# Mutating a nanobody against an archaeal DUF3368 domain-containing protein

Target, a DUF3368 domain-containing protein from Archaea: METLIRRFENSENIDSKVLEEEIVFLAKNLEILRITGKISNDAFLDAGMIQGGLSIISNLLSQGLKTQDVKGQLKRLKDKSIVLGNSYPELDQLIESMR

Starting nanobody (both chains numbered sequentially): QVQLQESGGGLVQAGGSLRLSCAASGNISSIQAMGWYRQAPGKERELVASIFDDGEPLYADSVKGRFTISRDNAKNTVYLQMNSLKPEDTAVYYCAAEEVRLSGSGGLPFKLYKYWGQGTQVTVSS

Computed backbone of the complex, before any changes:
């Protein structure tokens, strides 16, 4: 999750359509990882709340907020994903390997 | 279910101030953001300000430096302090809450649900 969020945190201009595509990718693959037993239900739920936060940001951008206006929240979601990675060290690589 | 109750609207002269309040009740544990939107006659509803569950605020460019959003977690209430009001701020102001929940149906497993208050009129006379 951290890798995905860093990509948008580092961007000067976030396209809300590109962010929405990444949210769909993340949500689908979190479900696959849970169903196949690669992640626990707790990992799935915790990651899902971070995905929900990204969905809020995507909607704000689509309503006309600029990238700079959402950078603070992207950083907080990244920080949450780092904490999540301390509990689930393989999660970020599992997600990115499904690309 | 989330219920939102707004208060604090009214009539004020240009340059004046108003403070809006929005109290959230019901099943509020899953709310990740609350905010204010406004709709002027003949215009579409637009975002004014939003505040996340961590207290971090966002503002539309048109209100930056004049409006402040804040949250009282103990009362589950958000406030919009509106200073230096202009006639173009005249609108119905709506409180909104955004909830993220696990969905059992098709599509995304975590869905965003949005709740709206009934709105409060703010009128700024010149």
């Amino acid at each position: 999750m951290e890798t995905l969020i860093r990509r948008f945190e580092n961007s000067e201009n976030i396209d809300s359509k590109v962010l929405e595509e990444e949210i769909v990718f993340l949500a689908k693959n979190l479900e696959i990882l849970r169903i196949t037993g690669k992640i626990s239900n707790d990992a799935f739920l915790d990651a899902g709340m971070i995905q929900g936060g990204l969905s809020i940001i995507s909607n704000l951008l689509s309503q006309g907020l600029k990238t700079q206006d959402v950078k603070g929240q992207l950083k907080r979601l990244k920080d949450k994903s780092i904490v999540l990675g301390n509990s689930y060290p393989e999660l970020d690589q599992l997600i990115e390997s499904m690309r | 279910q989330v219920q939102l109750q707004e208060s604090g609207g009214g009539l004020v002269q240009a340059g004046g101030s108003l403070r809006l309040s929005c109290a959230a009740s019901g099943n509020i544990s899953s709310i990740q953001a609350m905010g204010w939107y406004r709709q002027a006659p003949g215009k579409e509803r637009e975002l004014v300000a939003s505040i996340f569950d961590d207290g971090e605020p966002l503002y539309a460019d048109s209100v930056k430096g004049r409006f402040t959003i804040s949250r009282d977690n103990a009362k589950n209430t958000v406030y919009l302090q509106m200073n230096s009001l202009k006639p173009e701020d005249t609108a119905v102001y709506y409180c909104a809450a955004e909830e993220v929940r696990l969905s059992g149906s098709g599509g995304l497993p975590f869905k965003l649900y949005k709740y709206w208050g009934q709105g409060t009129q703010v009128t700024v006379s010149s």

All structures and outcomes below come from modelling and have not been verified by experiment.

## Gln32Tyr, Glu56Asp and Pro109Ala

Three binder residues changed together. Gln32 in CDR1 had rested on target Met49, Glu56 in CDR2 on target Gln73, and Pro109 in CDR3 on target Ala27 and Phe44. Relative to the starting design, the combination was predicted to be highly beneficial for binding, and it became the current lead.

Tyr32 covered target Met49, Gly53 and Ile56, Asp56 hydrogen-bonded to target Gln73, and Ala109 only grazed target Ala27. Binder Leu108 moved from target Val24 to Phe44 and Glu31, making a backbone hydrogen bond to the latter. Glycine leaves an open patch on a helix that a flat ring can cover, which may have suited Tyr32, but the gain could not be assigned to any one mutation.

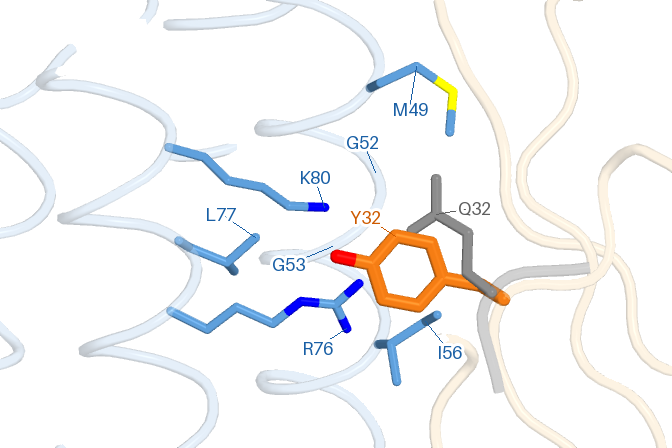
Gln32Tyr, with the old side chain in gray, the new one in orange and target residues including Met49, Gly53 and Ile56 in blue. Throughout, dashed lines are the polar contacts of just the one model drawn; only those that persist from model to model count as bonds in the text.

## Ser105Gly, Gly106Ser and Phe110Tyr

In the binder's CDR3, Ser105 and Gly106 had no lasting target contacts. Phe110 lay against target Leu45, Gly48 and Met49, and its backbone hydrogen-bonded to target Gln51. The model suggested that these mutations would make a less potent binder than the current lead, and they were dropped.

Positions 105 and 106 stayed clear of the target, and Tyr110 kept the phenylalanine's contacts. However, binder Tyr32 and Val100 lost target Met49, and binder Leu108 no longer packed against target Glu31. This mutant alone could not show which mutation was responsible.

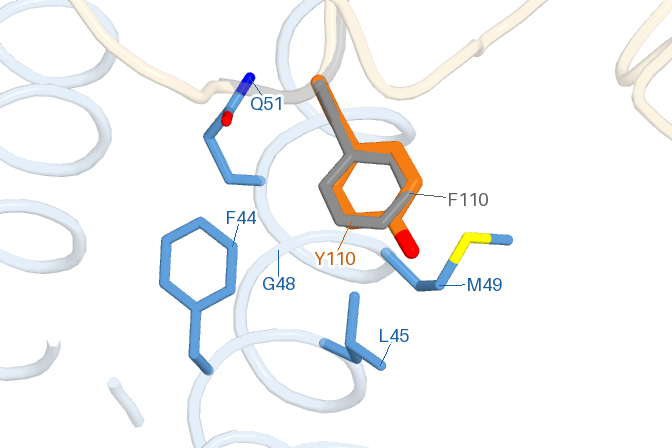
Phe110Tyr within the triple mutant, beside target Leu45, Gly48, Met49 and Gln51.

## Phe110Tyr

Consider Phe110Tyr by itself, which added only a hydroxyl to the ring lying on target Leu45, Gly48 and Met49. It worsened predicted binding sharply, more than the triple mutant had, and was set aside.

The tyrosine even gained a hydrogen bond to the backbone of target Leu45. Yet binder Val100 again lost target Met49, and binder Leu108 its packing on target Glu31. The hydroxyl may have nudged the loop out of a close fit. Burying a polar group also costs its bonds to water, so a new hydrogen bond need not be a net gain.

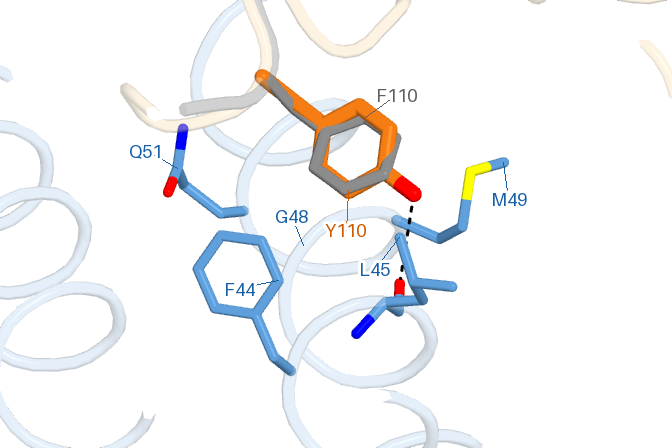
Phe110Tyr as a single mutation, with target Phe44, Leu45, Gly48, Met49 and Gln51.

## Phe52Gln

Binder Phe52, in CDR2, rested against target Gln73. With glutamine in its place, predicted affinity was severely compromised, so the phenylalanine stayed.

Gln52 only brushed target Ile56 and Gln73. Binder Asp56 lost its hydrogen bond to target Gln73, and binder Leu108 lost its hydrogen bond to target Glu31 and its contact with Phe44. New bonds from binder Asp54 to target Arg76 and Lys80 did not compensate. The rigid ring probably supplied a shape that flexible, polar glutamine could not.

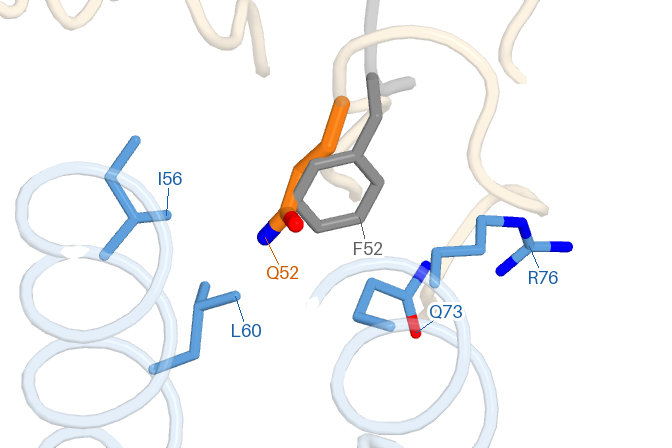
Phe52Gln near target Ile56, Leu60, Gln73 and Arg76.

## Phe110Trp

This mutation enlarged the binder ring that sat on target Leu45, Gly48 and Met49. The computed verdict was a heavy loss, and the current lead stood.

Trp110 kept that packing and reached target Phe44 too, but its backbone no longer bonded to target Gln51. Binder Leu108 traded packing on target Glu31 for Arg34. As with tyrosine, the extra bulk seemed to displace the loop.

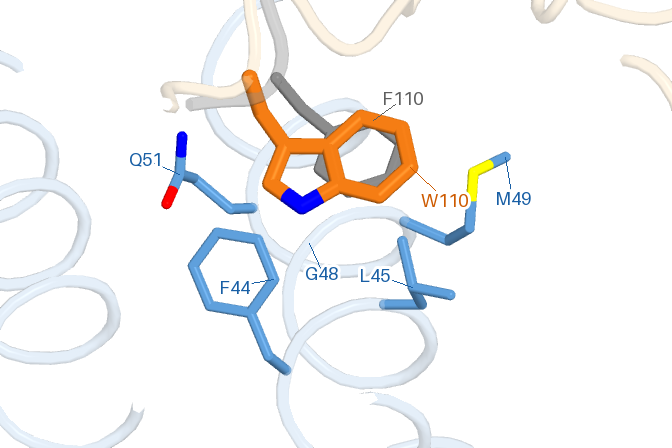
Phe110Trp among target Phe44, Leu45, Gly48, Met49 and Gln51.

## Tyr32Phe

Binder Tyr32 spanned target Met49, Gly53 and Ile56. Removing its hydroxyl was predicted to be very detrimental to binding, and tyrosine was retained.

Phe32 still covered target Gly53 and Ile56 but lost Met49, while binder Leu108 shifted its packing from target Glu31 to Arg34. The hydroxyl apparently mattered, although it had no steady hydrogen bond in the current lead. The contacts did not explain so large an effect.

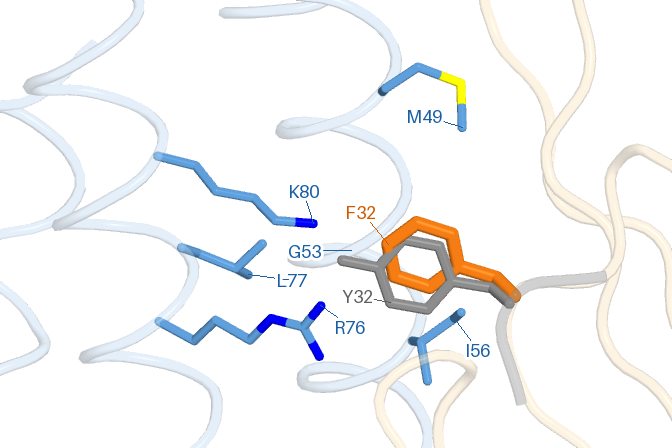
Tyr32Phe with target Met49, Gly53 and Ile56.

## Asp54Trp

Binder Asp54, in CDR2, lay against target Arg76 and formed a salt bridge with it. Tryptophan there was expected to render the binder less potent, and it was not kept.

Trp54 touched target Arg76, Leu77 and Lys80, but the salt bridge was gone, as were binder Leu108's hydrogen bond to target Glu31 and its contact with Phe44. This positively charged patch probably suited a carboxylate better than a broad, neutral ring.

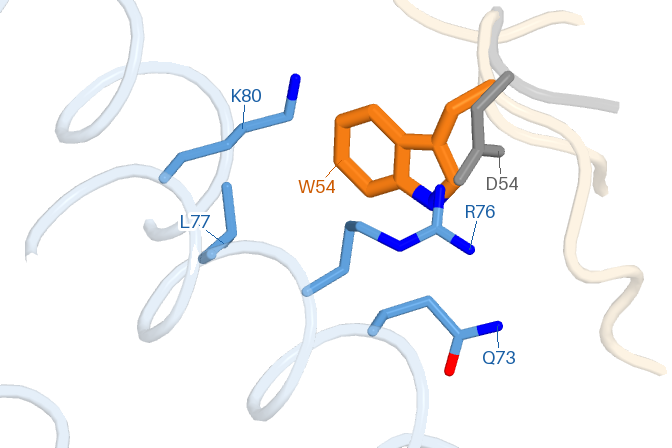
Asp54Trp beside target Gln73, Arg76, Leu77 and Lys80.

## Ala33Leu

Take Ala33Leu, at a CDR1 position that made no steady target contact in the current lead. It improved predicted binding, and this mutant became the current lead, carrying the three earlier mutations with it.

Leu33 reached target Leu60. Binder Asp54 gained a hydrogen bond to target Gln73 and binder Glu98 settled on target Ile56, although binder Tyr32 lost target Met49. The longer hydrophobic side chain likely filled a gap that alanine had left.

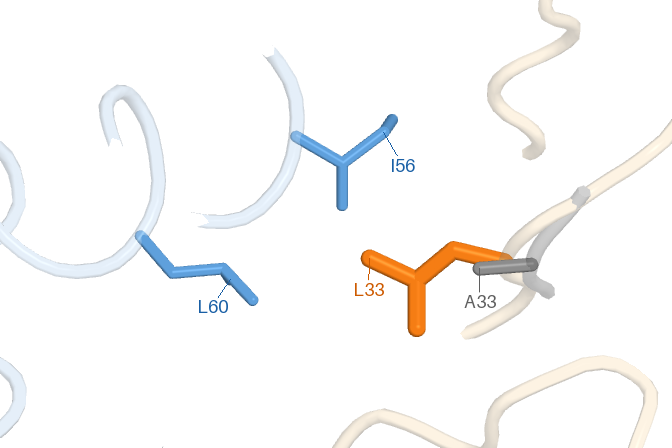
Ala33Leu near target Ile56 and Leu60.

## Leu108Gly

Binder Leu108, in CDR3, packed against target Phe44 and bonded to target Glu31 through its backbone. Predicted affinity for Leu108Gly fell steeply, so leucine remained.

The binder shifted on the target, leaving Gly108 in faint contact with target Glu20 and Val24. Binder Leu102 lost target Phe44, and binder Phe110 lost target Leu45 and Gly48. Glycine both removes a hydrophobic side chain and loosens the backbone, either of which could have unseated the loop.

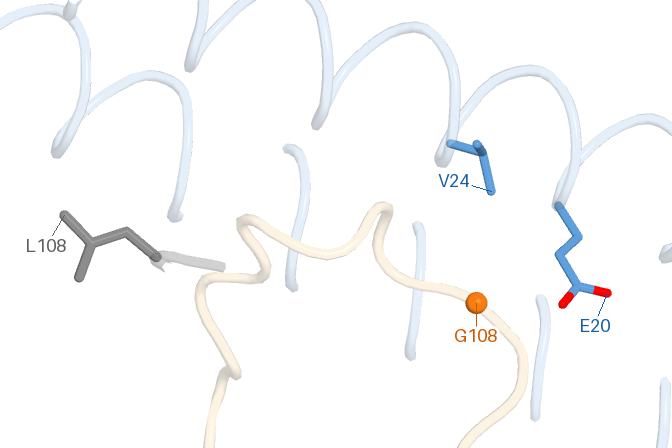
Leu108Gly, with the previous binder superimposed on the new pose, near target Glu20 and Val24.

## Phe110Ser

Here a small polar residue replaced the binder ring on target Leu45, Gly48 and Met49. The model judged this a large loss, and it was discarded.

The pose moved again, and Ser110 merely skimmed target Asn59. Binder Leu102 lost target Phe44, binder Leu108 its bond to target Glu31, and binder Lys64 its salt bridge to target Asp69. Together with the tyrosine and tryptophan mutants, this suggested an anchoring site closely matched to phenylalanine.

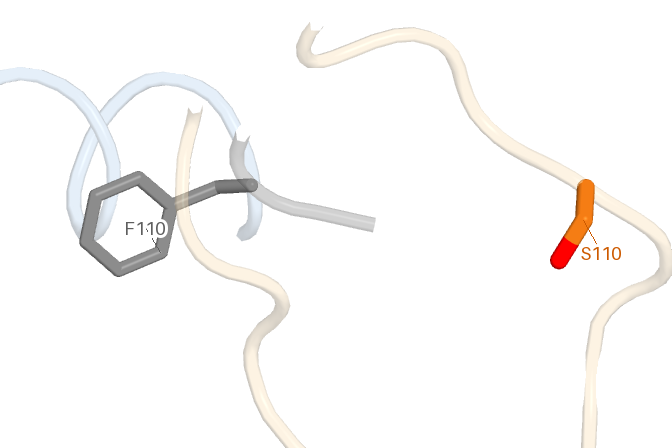
Phe110Ser, with the previous binder superimposed on the new pose and no target residue near enough to draw.

## Leu33Asn

Binder Leu33 rested on target Leu60. Asparagine, similar in shape but polar, was predicted to be detrimental to binding, and leucine was kept.

Asn33 made only glancing contact with target Ile56. Binder Leu58 lost target Leu60, binder Glu98 lost target Ile56, and binder Leu108's bond to target Glu31 disappeared. An amide was probably a poor partner for this hydrophobic surface.

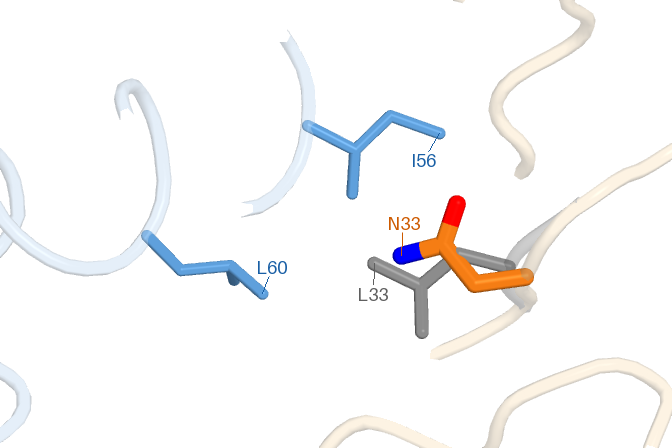
Leu33Asn with target Ile56 and Leu60.

## Leu112Ser

Binder Leu112, in CDR3, lay against target Ser55 and Ile56. In the model, serine left the binder about equally potent, so the current lead did not change.

Ser112 gave up that packing but hydrogen-bonded to target Asn59, as did binder Glu98. With both polar and hydrophobic target residues nearby, one kind of contact may have offset the other.

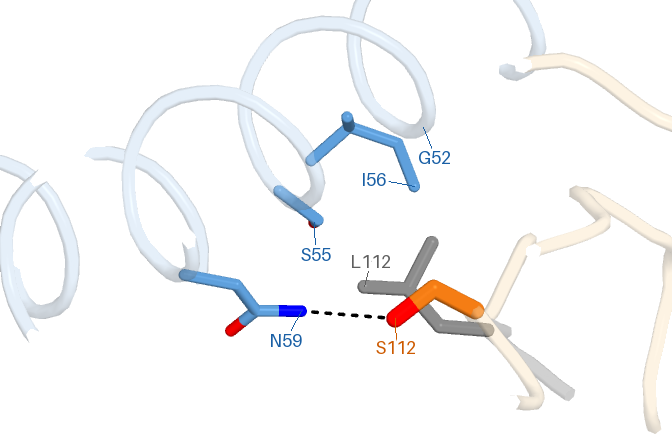
Leu112Ser beside target Ser55, Ile56 and Asn59.

## Tyr32Arg

Consider Tyr32Arg, which replaced the binder ring now covering target Gly53 and Ile56 with a long, positive side chain. It worsened predicted binding and was not carried forward.

Arg32 kept target Ile56 but lost Gly53 and brought its charge close to target Lys80. Repulsion and poorer coverage of the helix may both have contributed, although neutral phenylalanine had cost more in the earlier background.

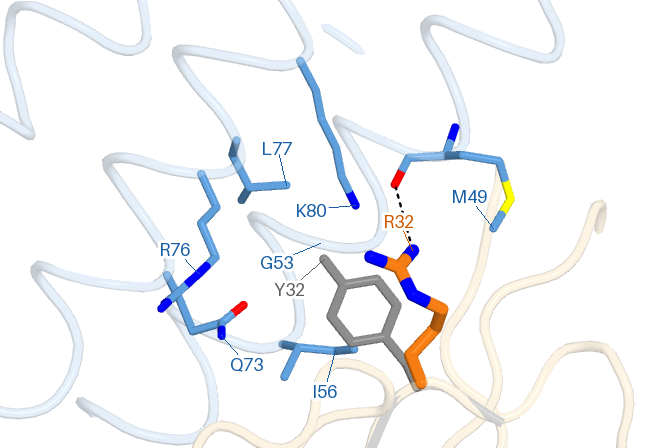
Tyr32Arg with target residues including Gly53, Ile56, Arg76 and Lys80.

## Leu33Tyr, Phe110Trp and Leu112His

Binder Leu33 had touched target Leu60; Phe110 had touched target Leu45, Gly48 and Met49; and Leu112 had touched target Ser55 and Ile56. With all three mutated, predicted affinity was badly compromised, and none was adopted.

Tyr33 met target Ile56 instead of Leu60, Trp110 lay on target Phe44 and Gly48, and His112 hardly reached target Gly52 and Ser55. Binder Leu108 lost both of its partners. Phe110Trp had been very costly alone and might have sufficed, so the other two mutations could not be judged individually.

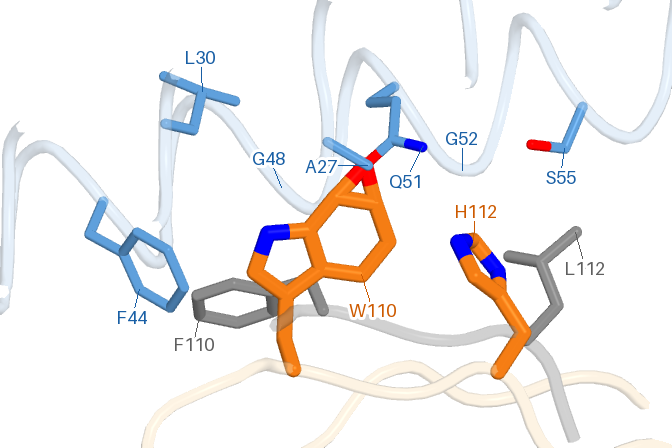
Phe110Trp and Leu112His, with the previous binder superimposed on the new pose, near target Phe44, Gly48, Gly52 and Ser55.

## Leu112Pro

Proline replaced the binder leucine lying on target Ser55 and Ile56. The computed verdict was roughly neutral, and the current lead was retained.

Pro112 kept both contacts, and nothing else changed at the interface. Its compact ring apparently served as well as leucine, and the loop seemed to accept the restricted backbone.

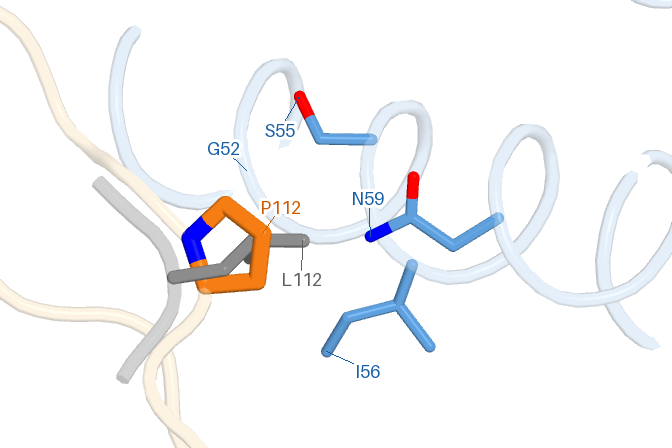
Leu112Pro with target Gly52, Ser55, Ile56 and Asn59.

## Leu33Phe

This mutation put an aromatic ring where binder Leu33 met target Leu60. It was predicted to be strongly detrimental to binding and was rejected.

Phe33 touched both target Leu60 and Ile56, while binder Glu98 lost target Ile56. The ring may have been too bulky or rigid for the gap, though these modest contact changes did not account for the size of the loss.

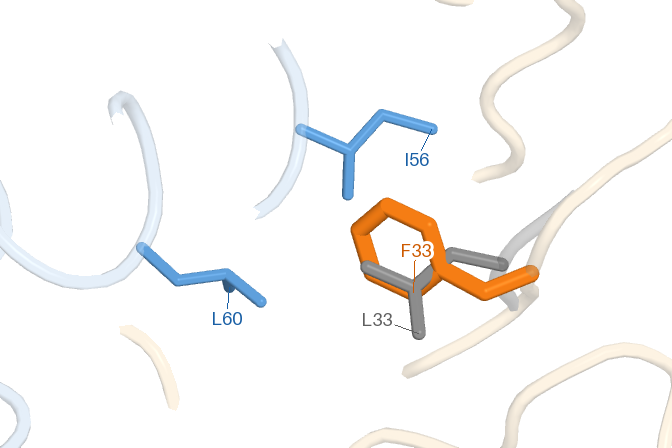
Leu33Phe against target Ile56 and Leu60.

## The best design and what this target favors

The best design carried Gln32Tyr, Ala33Leu, Glu56Asp and Pro109Ala. It was predicted to bind far better than the starting nanobody, with a confidently modelled interface.

Final sequence: QVQLQESGGGLVQAGGSLRLSCAASGNISSIYLMGWYRQAPGKERELVASIFDDGDPLYADSVKGRFTISRDNAKNTVYLQMNSLKPEDTAVYYCAAEEVRLSGSGGLAFKLYKYWGQGTQVTVSS

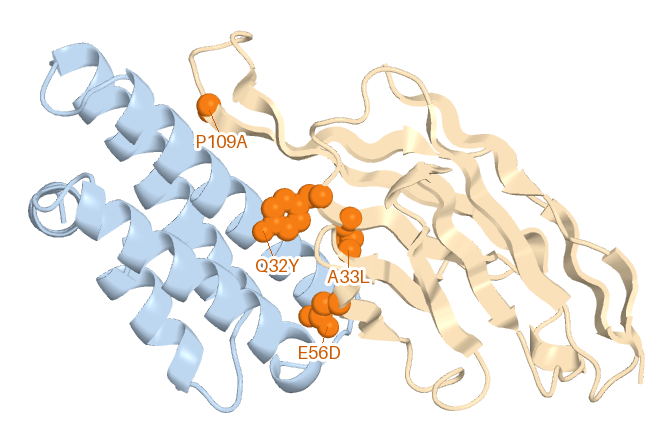
The final complex, with the target in pale blue, the binder in pale orange and side chains that differ from the start as orange spheres.

The predictions favored a close hydrophobic fit along the target's helical surface. In CDR3, they called for Phe110 against target Leu45, Gly48 and Met49, and Leu108 against target Phe44 with its backbone bonded to target Glu31. In CDR1, they preferred Tyr32 over target Gly53 and Ile56, and the medium-sized, aliphatic Leu33 against target Leu60.

In CDR2, the predictions favored the ring of Phe52 against target Leu60 and Gln73, and a negative charge at binder position 54 facing target Arg76. Binder Asp53 also paired with target Arg76, and binder Asp56 bonded to target Gln73, but neither was tested alone. Nor were the framework contacts, including binder Tyr37 with target Gln63 and binder Lys64 with target Asp69.

Binder position 112 was forgiving, accepting leucine, serine or proline. Elsewhere, the predictions argued against enlarging or shrinking Phe110, stripping Leu108 to glycine, putting phenylalanine or arginine at 32, putting asparagine or phenylalanine at 33, and giving up the ring at 52 or the charge at 54. An extra contact was seldom worth having when it came with a poorer fit for the surrounding residues.